# Minibinder for a Roseibium winged helix-turn-helix domain-containing protein

Target sequence: MVDFAAACKQLRVEVETLKEENRQLRKLLFGDTEIPWDWGLTPTHTAILRCLIAQPEVPYEVIERAIYGDAYQPADMKAVVRTHVRHLRLKLQPRNIEIHNRSGFGYRLDPATRKRLQQDLKSNANKPASEGGFSF

Starting binder, 92 residues: QSKLEEFEEQFDLLLNADDDDDDEEEVYKIVIEKGYSGNVTRLVRIFYNDISDAVYNLVIQYLEARSEEERRRIFKKLLELAGLDDDDEDDQ

This is the structural model for those sequences.
Amino acid sequence: MVDFAAACKQLRVEVETLKEENRQLRKLLFGDTEIPWDWGLTPTHTAILRCLIAQPEVPYEVIERAIYGDAYQPADMKAVVRTHVRHLRLKLQPRNIEIHNRSGFGYRLDPATRKRLQQDLKSNANKPASEGGFSF
Amino acid sequence: QSKLEEFEEQFDLLLNADDDDDDEEEVYKIVIEKGYSGNVTRLVRIFYNDISDAVYNLVIQYLEARSEEERRRIFKKLLELAGLDDDDEDDQ
Repeated sequence: MVDFAAACKQLRVEVETLKEENRQLRKLLFGDTEIPWDWGLTPTHTAILRCLIAQPEVPYEVIERAIYGDAYQPADMKAVVRTHVRHLRLKLQPRNIEIHNRSGFGYRLDPATRKRLQQDLKSNANKPASEGGFSF
Repeated sequence: QSKLEEFEEQFDLLLNADDDDDDEEEVYKIVIEKGYSGNVTRLVRIFYNDISDAVYNLVIQYLEARSEEERRRIFKKLLELAGLDDDDEDDQ
């Protein structure tokens, strides 16, 4: 004897599981590093930099997806990406963060810079627990 | 008019140059050696060395435009931001 309530509960669990899996996959591909607001980066620049921190080498296609998702894409997407990256380079110069082009593939940060940024700019997911756990 | 189209074509080539260090330096050298108009040279200098948010946003709008009419309108705005002195030739 099926109960409709049990089936609905099962579907809600499956939906929440899929939502969490999607969130984790997006974190893996696009990163979730918190970039300080006073760096003056646009949302697009922030998305690109998160990718570069999350992966040692980022293909053009990942950056394109980070910017536009599944929405309309311009005919000359490579020129769009280059333009965003060029402007981002200028914004990052004061912080000694260099973005390197790997021609034909994509972009990367210097490995030492990438590691420094990962250590200095911890993911948002980790911050609240350390503050809340010590009041006792 | 036809000169504007020539400037636009040259700007498109610069936007499509690969952005590794050798290609960027070579593109910049070509712009200087070819003697492009002062407006195009000024845009290239701003684009490579000193891009403001306003220029950057217009370049993105230019690349995302869906019609030639819109692309040309935006390119004229880019030339205006670069400080067009060529339009000061005798209009009289």

All structures and effects on binding described here are computed predictions, not measurements.

## The first loop and helix 4

Round 1 makes three replacements in the binder: D to I at position 18, N to D at position 57 and R to K at position 71. This variant is predicted to bind more tightly than the starting design and becomes the parent, the design that new edits build on. In the loop after helix 1, D18 hydrogen-bonds to target N101 and S103, whereas I18 bonds through its backbone to target R82, as binder L15 and N16 now do too. Position 57 stays out of contact, and K71 only grazes target D76. The new backbone bonds may explain the gain, but no single replacement can be credited.

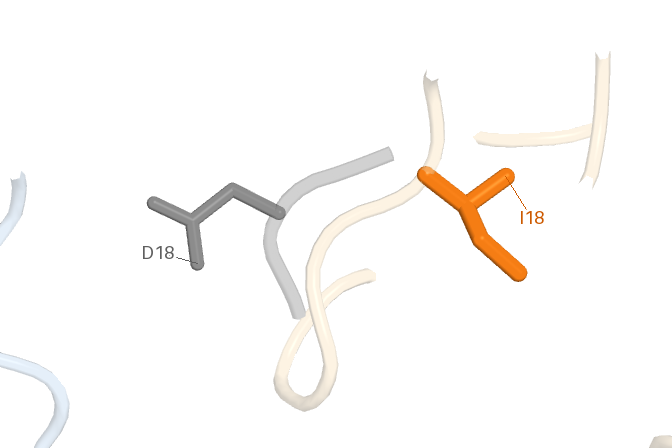
D to I at position 18, with the old binder overlaid on the new pose, the old side chain gray and the new one orange; target residues, blue in these close-ups, are too distant to appear. The close-ups each come from a single predicted structure, whose polar contacts are dashed; the discussion ignores those that don't recur across predictions.

Round 2 combines L to I at position 15, Y to L at position 56 and I to Y at position 60. The predicted hold on the target loosens greatly, and the parent stays. In the parent's helix 4, Y56 lies against target T83, R86, H87 and L90, and I60 against T83 and H84. Shrinking one while enlarging the other may spoil the fit, but the variant cannot be placed reliably enough to tell.

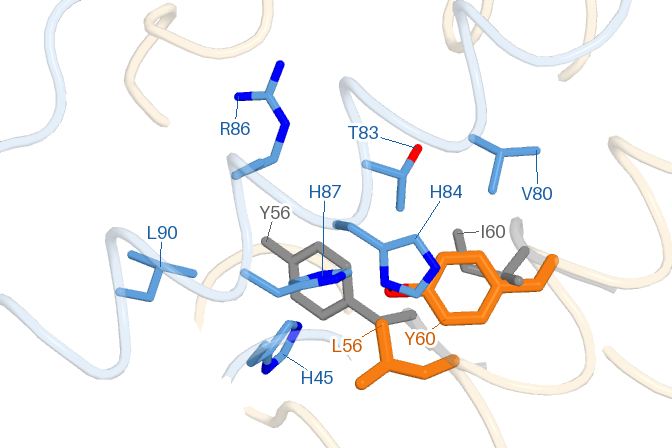
Y to L at position 56 and I to Y at position 60, with target H45, V80, T83, H84, R86, H87 and L90.

## The end of helix 1

Round 3 models I to L at position 18, which appears to leave binding essentially unaffected, so the parent keeps I18. Both residues bond to target R82 through the backbone, an interaction that probably depends little on how the side chain branches.

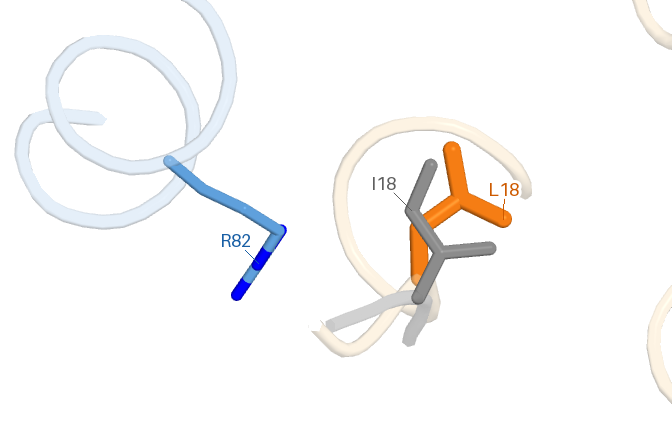
I to L at position 18, with target R82.

Round 4 tries A to W at position 17. Predicted binding is about unchanged, and the replacement is not kept. Binder A17 only brushes target R82, and the much larger indole ring does no more.

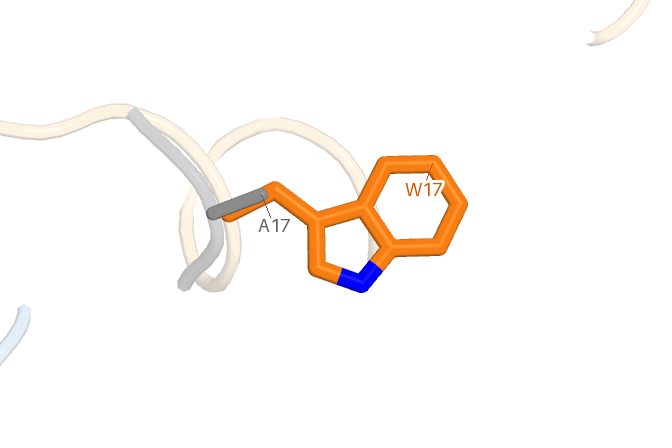
A to W at position 17, with no target residue near enough to draw.

Round 5 tries A to Y at position 17. The model again gives about the same binding, and A17 stays. The tyrosine finds no lasting contact with the target, suggesting that aromatic bulk has little to rest on here.

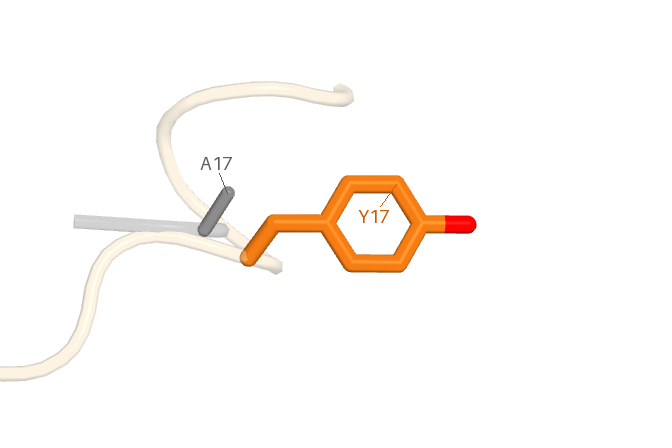
A to Y at position 17, with no target residue close enough to show.

## Helices 3 and 4

Round 6 is F to Y at position 47. According to the prediction, the binder holds the target better, and this variant becomes the parent. In helix 3, F47 rests against target T83 and R86. Y47 preserves that packing and adds a hydrogen bond to T83. The hydroxyl is the likely source of the gain, since it pairs with a polar neighbor without sacrificing the ring, although the binder's first loop also rearranges its contacts.

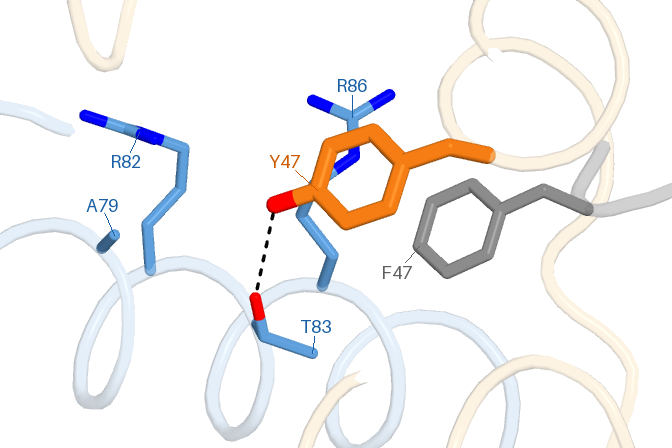
F to Y at position 47, with target A79, R82, T83 and R86.

Round 7 is I to V at position 60. This variant is predicted to bind less tightly than the parent and is dropped. Binder I60 touches both T83 and H84 of the target, while valine, one carbon smaller, reaches only H84. The position seems to need isoleucine's extra reach.

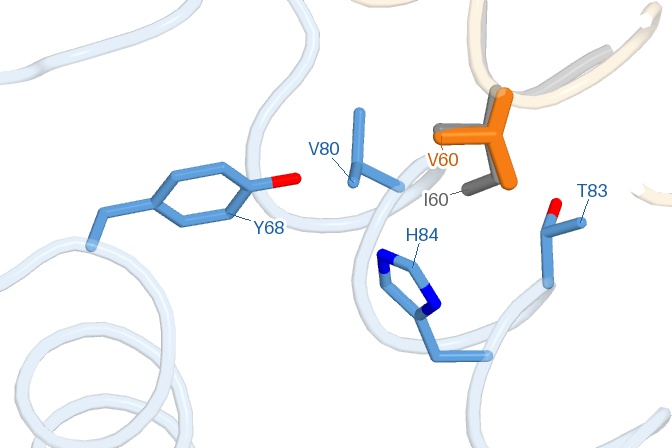
I to V at position 60, with target Y68, V80, T83 and H84.

Round 8 is D to R at position 53. The modeled hold loosens sharply, so D53 stays. This helix 4 aspartate hydrogen-bonds to target H87 and forms a salt bridge with target K91. Arginine loses both and puts a positive charge beside the lysine, probably turning attraction into repulsion. Binder I51 also comes away from target H87 and L90.

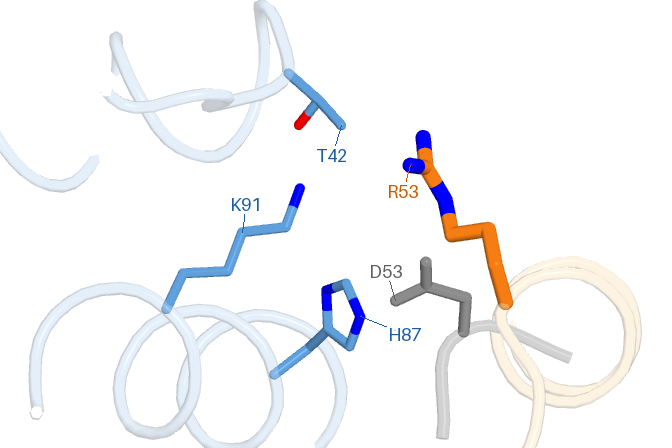
D to R at position 53, with target T42, H87 and K91.

Round 9 models I to Y at position 18, D to I at position 50 and V to T at position 59. Together they appear to impair binding, and none is kept. Y18 and T59 retain their predecessors' contacts with target R82 and T83, respectively. Where D50 skims target L90, I50 settles against H87, while binder I51 loses both H87 and L90. That exchange may be costly, as may the more polar residue at 59.

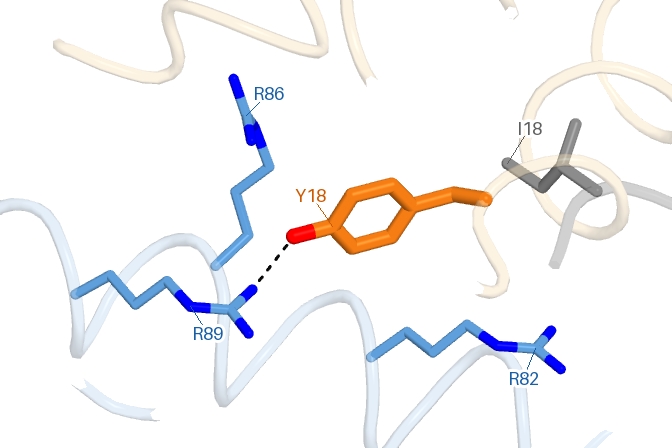
I to Y at position 18, with target R82, R86 and R89.

## Helix 1 and the loops

Round 10 is D to H at position 12. Predicted binding stays about level, and the parent is retained. Binder D12 has no stable contact, whereas histidine hydrogen-bonds to target D76 and packs against it. The pairing suits an acidic partner, yet the added contact brings no clear benefit.

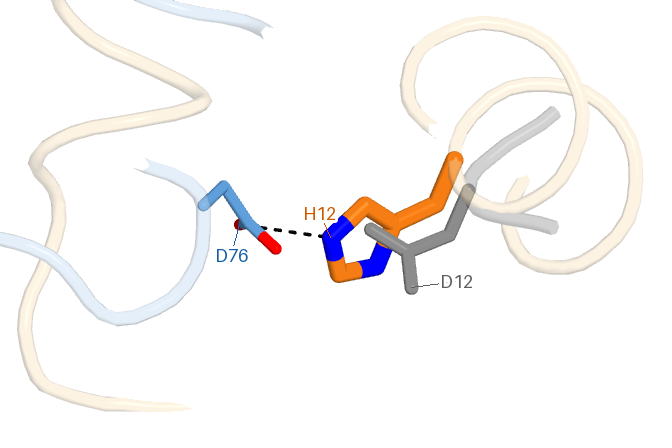
D to H at position 12, with target D76.

Round 11 combines D to H at position 12, D to E at position 19, D to S at position 50 and D to S at position 85. The model gives improved binding, and all four pass into the new parent. H12 again engages target D76. Position 19 trades a hydrogen bond to target S103 for a glancing contact with R82, S50 skims target L90 as D50 does, and position 85 remains out of contact. Binder D21 gains a salt bridge to target R89, and D53 now also packs against target H87. These indirect changes may matter; H12 alone gives no predicted gain in round 10, and the other replacements are not isolated.

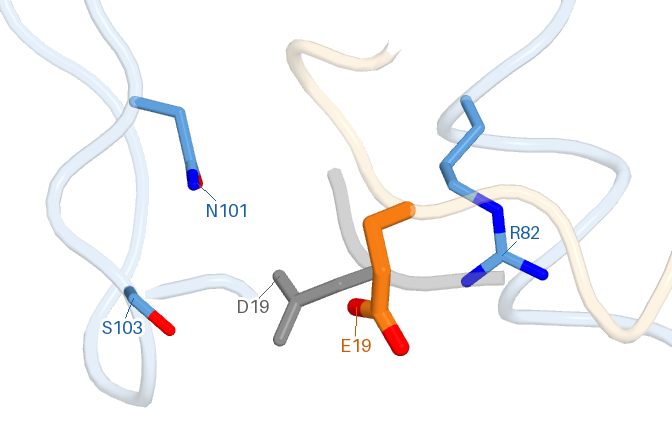
D to E at position 19, with target R82, N101 and S103.

## The target helix around T83

Round 12 makes E to D at position 19, Y to W at position 56, I to V at position 60 and K to Q at position 77. By the prediction, the binder holds the target less well, and the parent stands. W56 keeps the tyrosine's contacts with target R86, H87 and L90 and adds T83, but V60 no longer reaches target V80. D19 makes only light contacts, and position 77 none that last. The smaller residue at 60 is a plausible cause, given round 7, so tryptophan's own effect remains unknown.

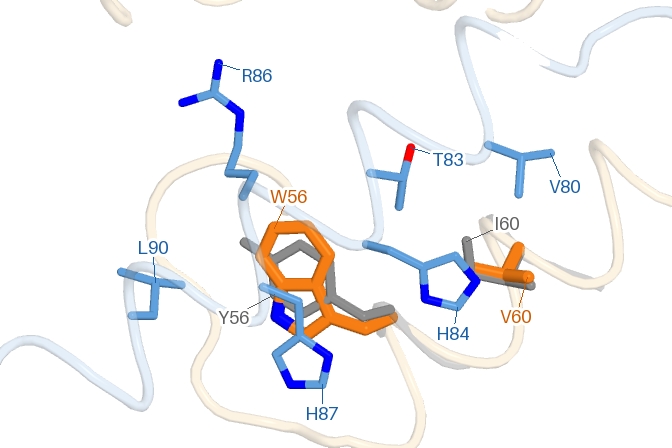
Y to W at position 56 and I to V at position 60, with target V80, T83, H84, R86, H87 and L90.

Round 13 combines Y to D at position 47, Y to L at position 56 and I to V at position 60. This variant is predicted to bind far less tightly and is discarded. No dependable pose emerges. The parent's two rings and I60 cover the target from V80 to L90, so shrinking all three probably removes too much packing surface.

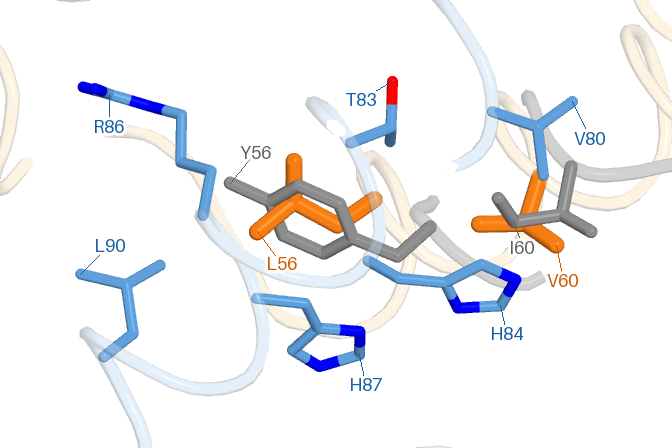
Y to L at position 56 and I to V at position 60, with target V80, T83, H84, R86, H87 and L90.

Round 14 makes L to V at position 15, Y to M at position 47, D to G at position 53 and L to E at position 63. The predicted hold weakens greatly, and the parent stays. The variant's placement is too uncertain to assign contacts. It lacks the hydroxyl that bonds to target T83 and the acid that pairs with target K91. It also puts a negative charge where binder L63 meets target D76, A79 and V80, an acidic and hydrophobic patch. Any of these could contribute.

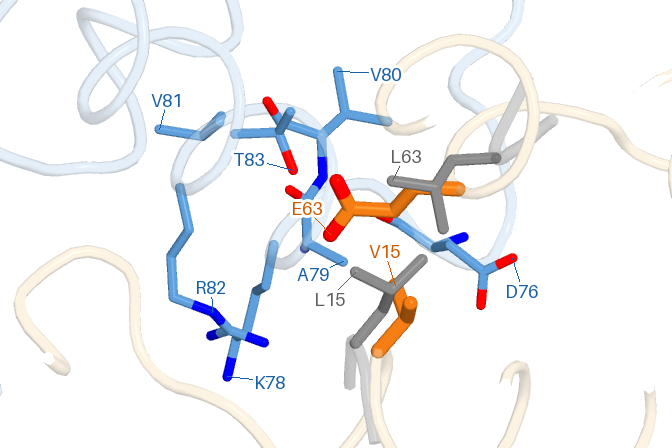
L to E at position 63 and L to V at position 15, with the variant overlaid on the parent's pose beside target D76, K78, A79, V80, V81, R82 and T83.

## Helices 5 and 1

Round 15 models R to E at binder position 72, in helix 5. It appears to impair binding and is not kept. Neither residue makes lasting contact with the target, so the contacts do not explain this result.

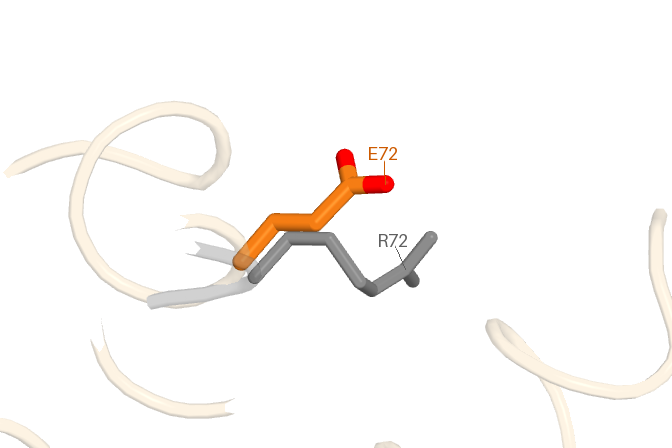
R to E at position 72, with no target residue near enough to draw.

Round 16 is L to G at position 15. Predicted binding is greatly reduced, and L15 stays. The leucine's backbone hydrogen-bonds to target R82, which glycine only grazes. The pose shifts, and binder N16 and I18 lose their hydrogen bonds to target D76 and R82, respectively. Leucine probably steadies the end of helix 1, keeping its backbone aligned in a way flexible glycine cannot.

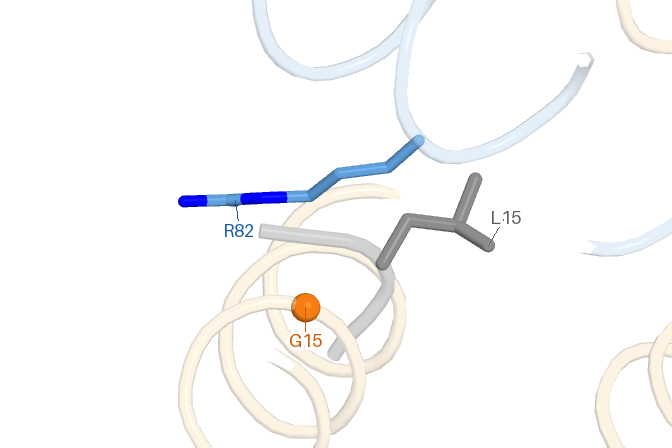
L to G at position 15, with the old binder overlaid on the new pose beside target R82.

## The whole interface

The best design comes from round 11 and also carries the replacements of rounds 1 and 6. It is predicted to bind far better than the starting design, with a confidently modeled interface.

Final sequence: QSKLEEFEEQFHLLLNAIEDDDDEEEVYKIVIEKGYSGNVTRLVRIYYNSISDAVYDLVIQYLEARSEEEKRRIFKKLLELAGLSDDDEDDQ

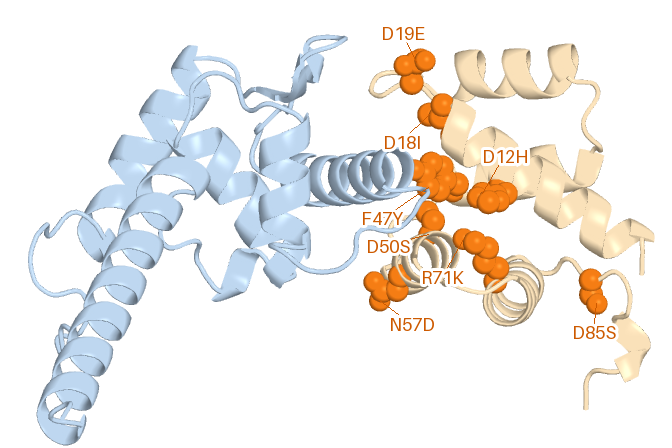
The final complex, with the target pale blue, the binder pale orange and side chains that differ from the start as orange spheres.

The predictions favor a binder that covers the target helix from A79 to K91. Tyrosine at binder position 47 offers both packing and a hydrogen bond to target T83, isoleucine at 60 supplies reach, and aspartate at 53 complements target H87 and K91. The ring of Y56 and the hydrophobic V59 and L63 complete this face, though they are never varied alone. Toward the other end of the site, target R82 takes backbone hydrogen bonds from binder positions 15, 16 and 18, with leucine favored at 15 and either isoleucine or leucine accepted at 18.

The predictions argue against positive charge at 53, glycine at 15, valine at 60, glutamate at 72, and shrinking several side chains on the packing face at once. Aromatic bulk at 17 brings no expected benefit.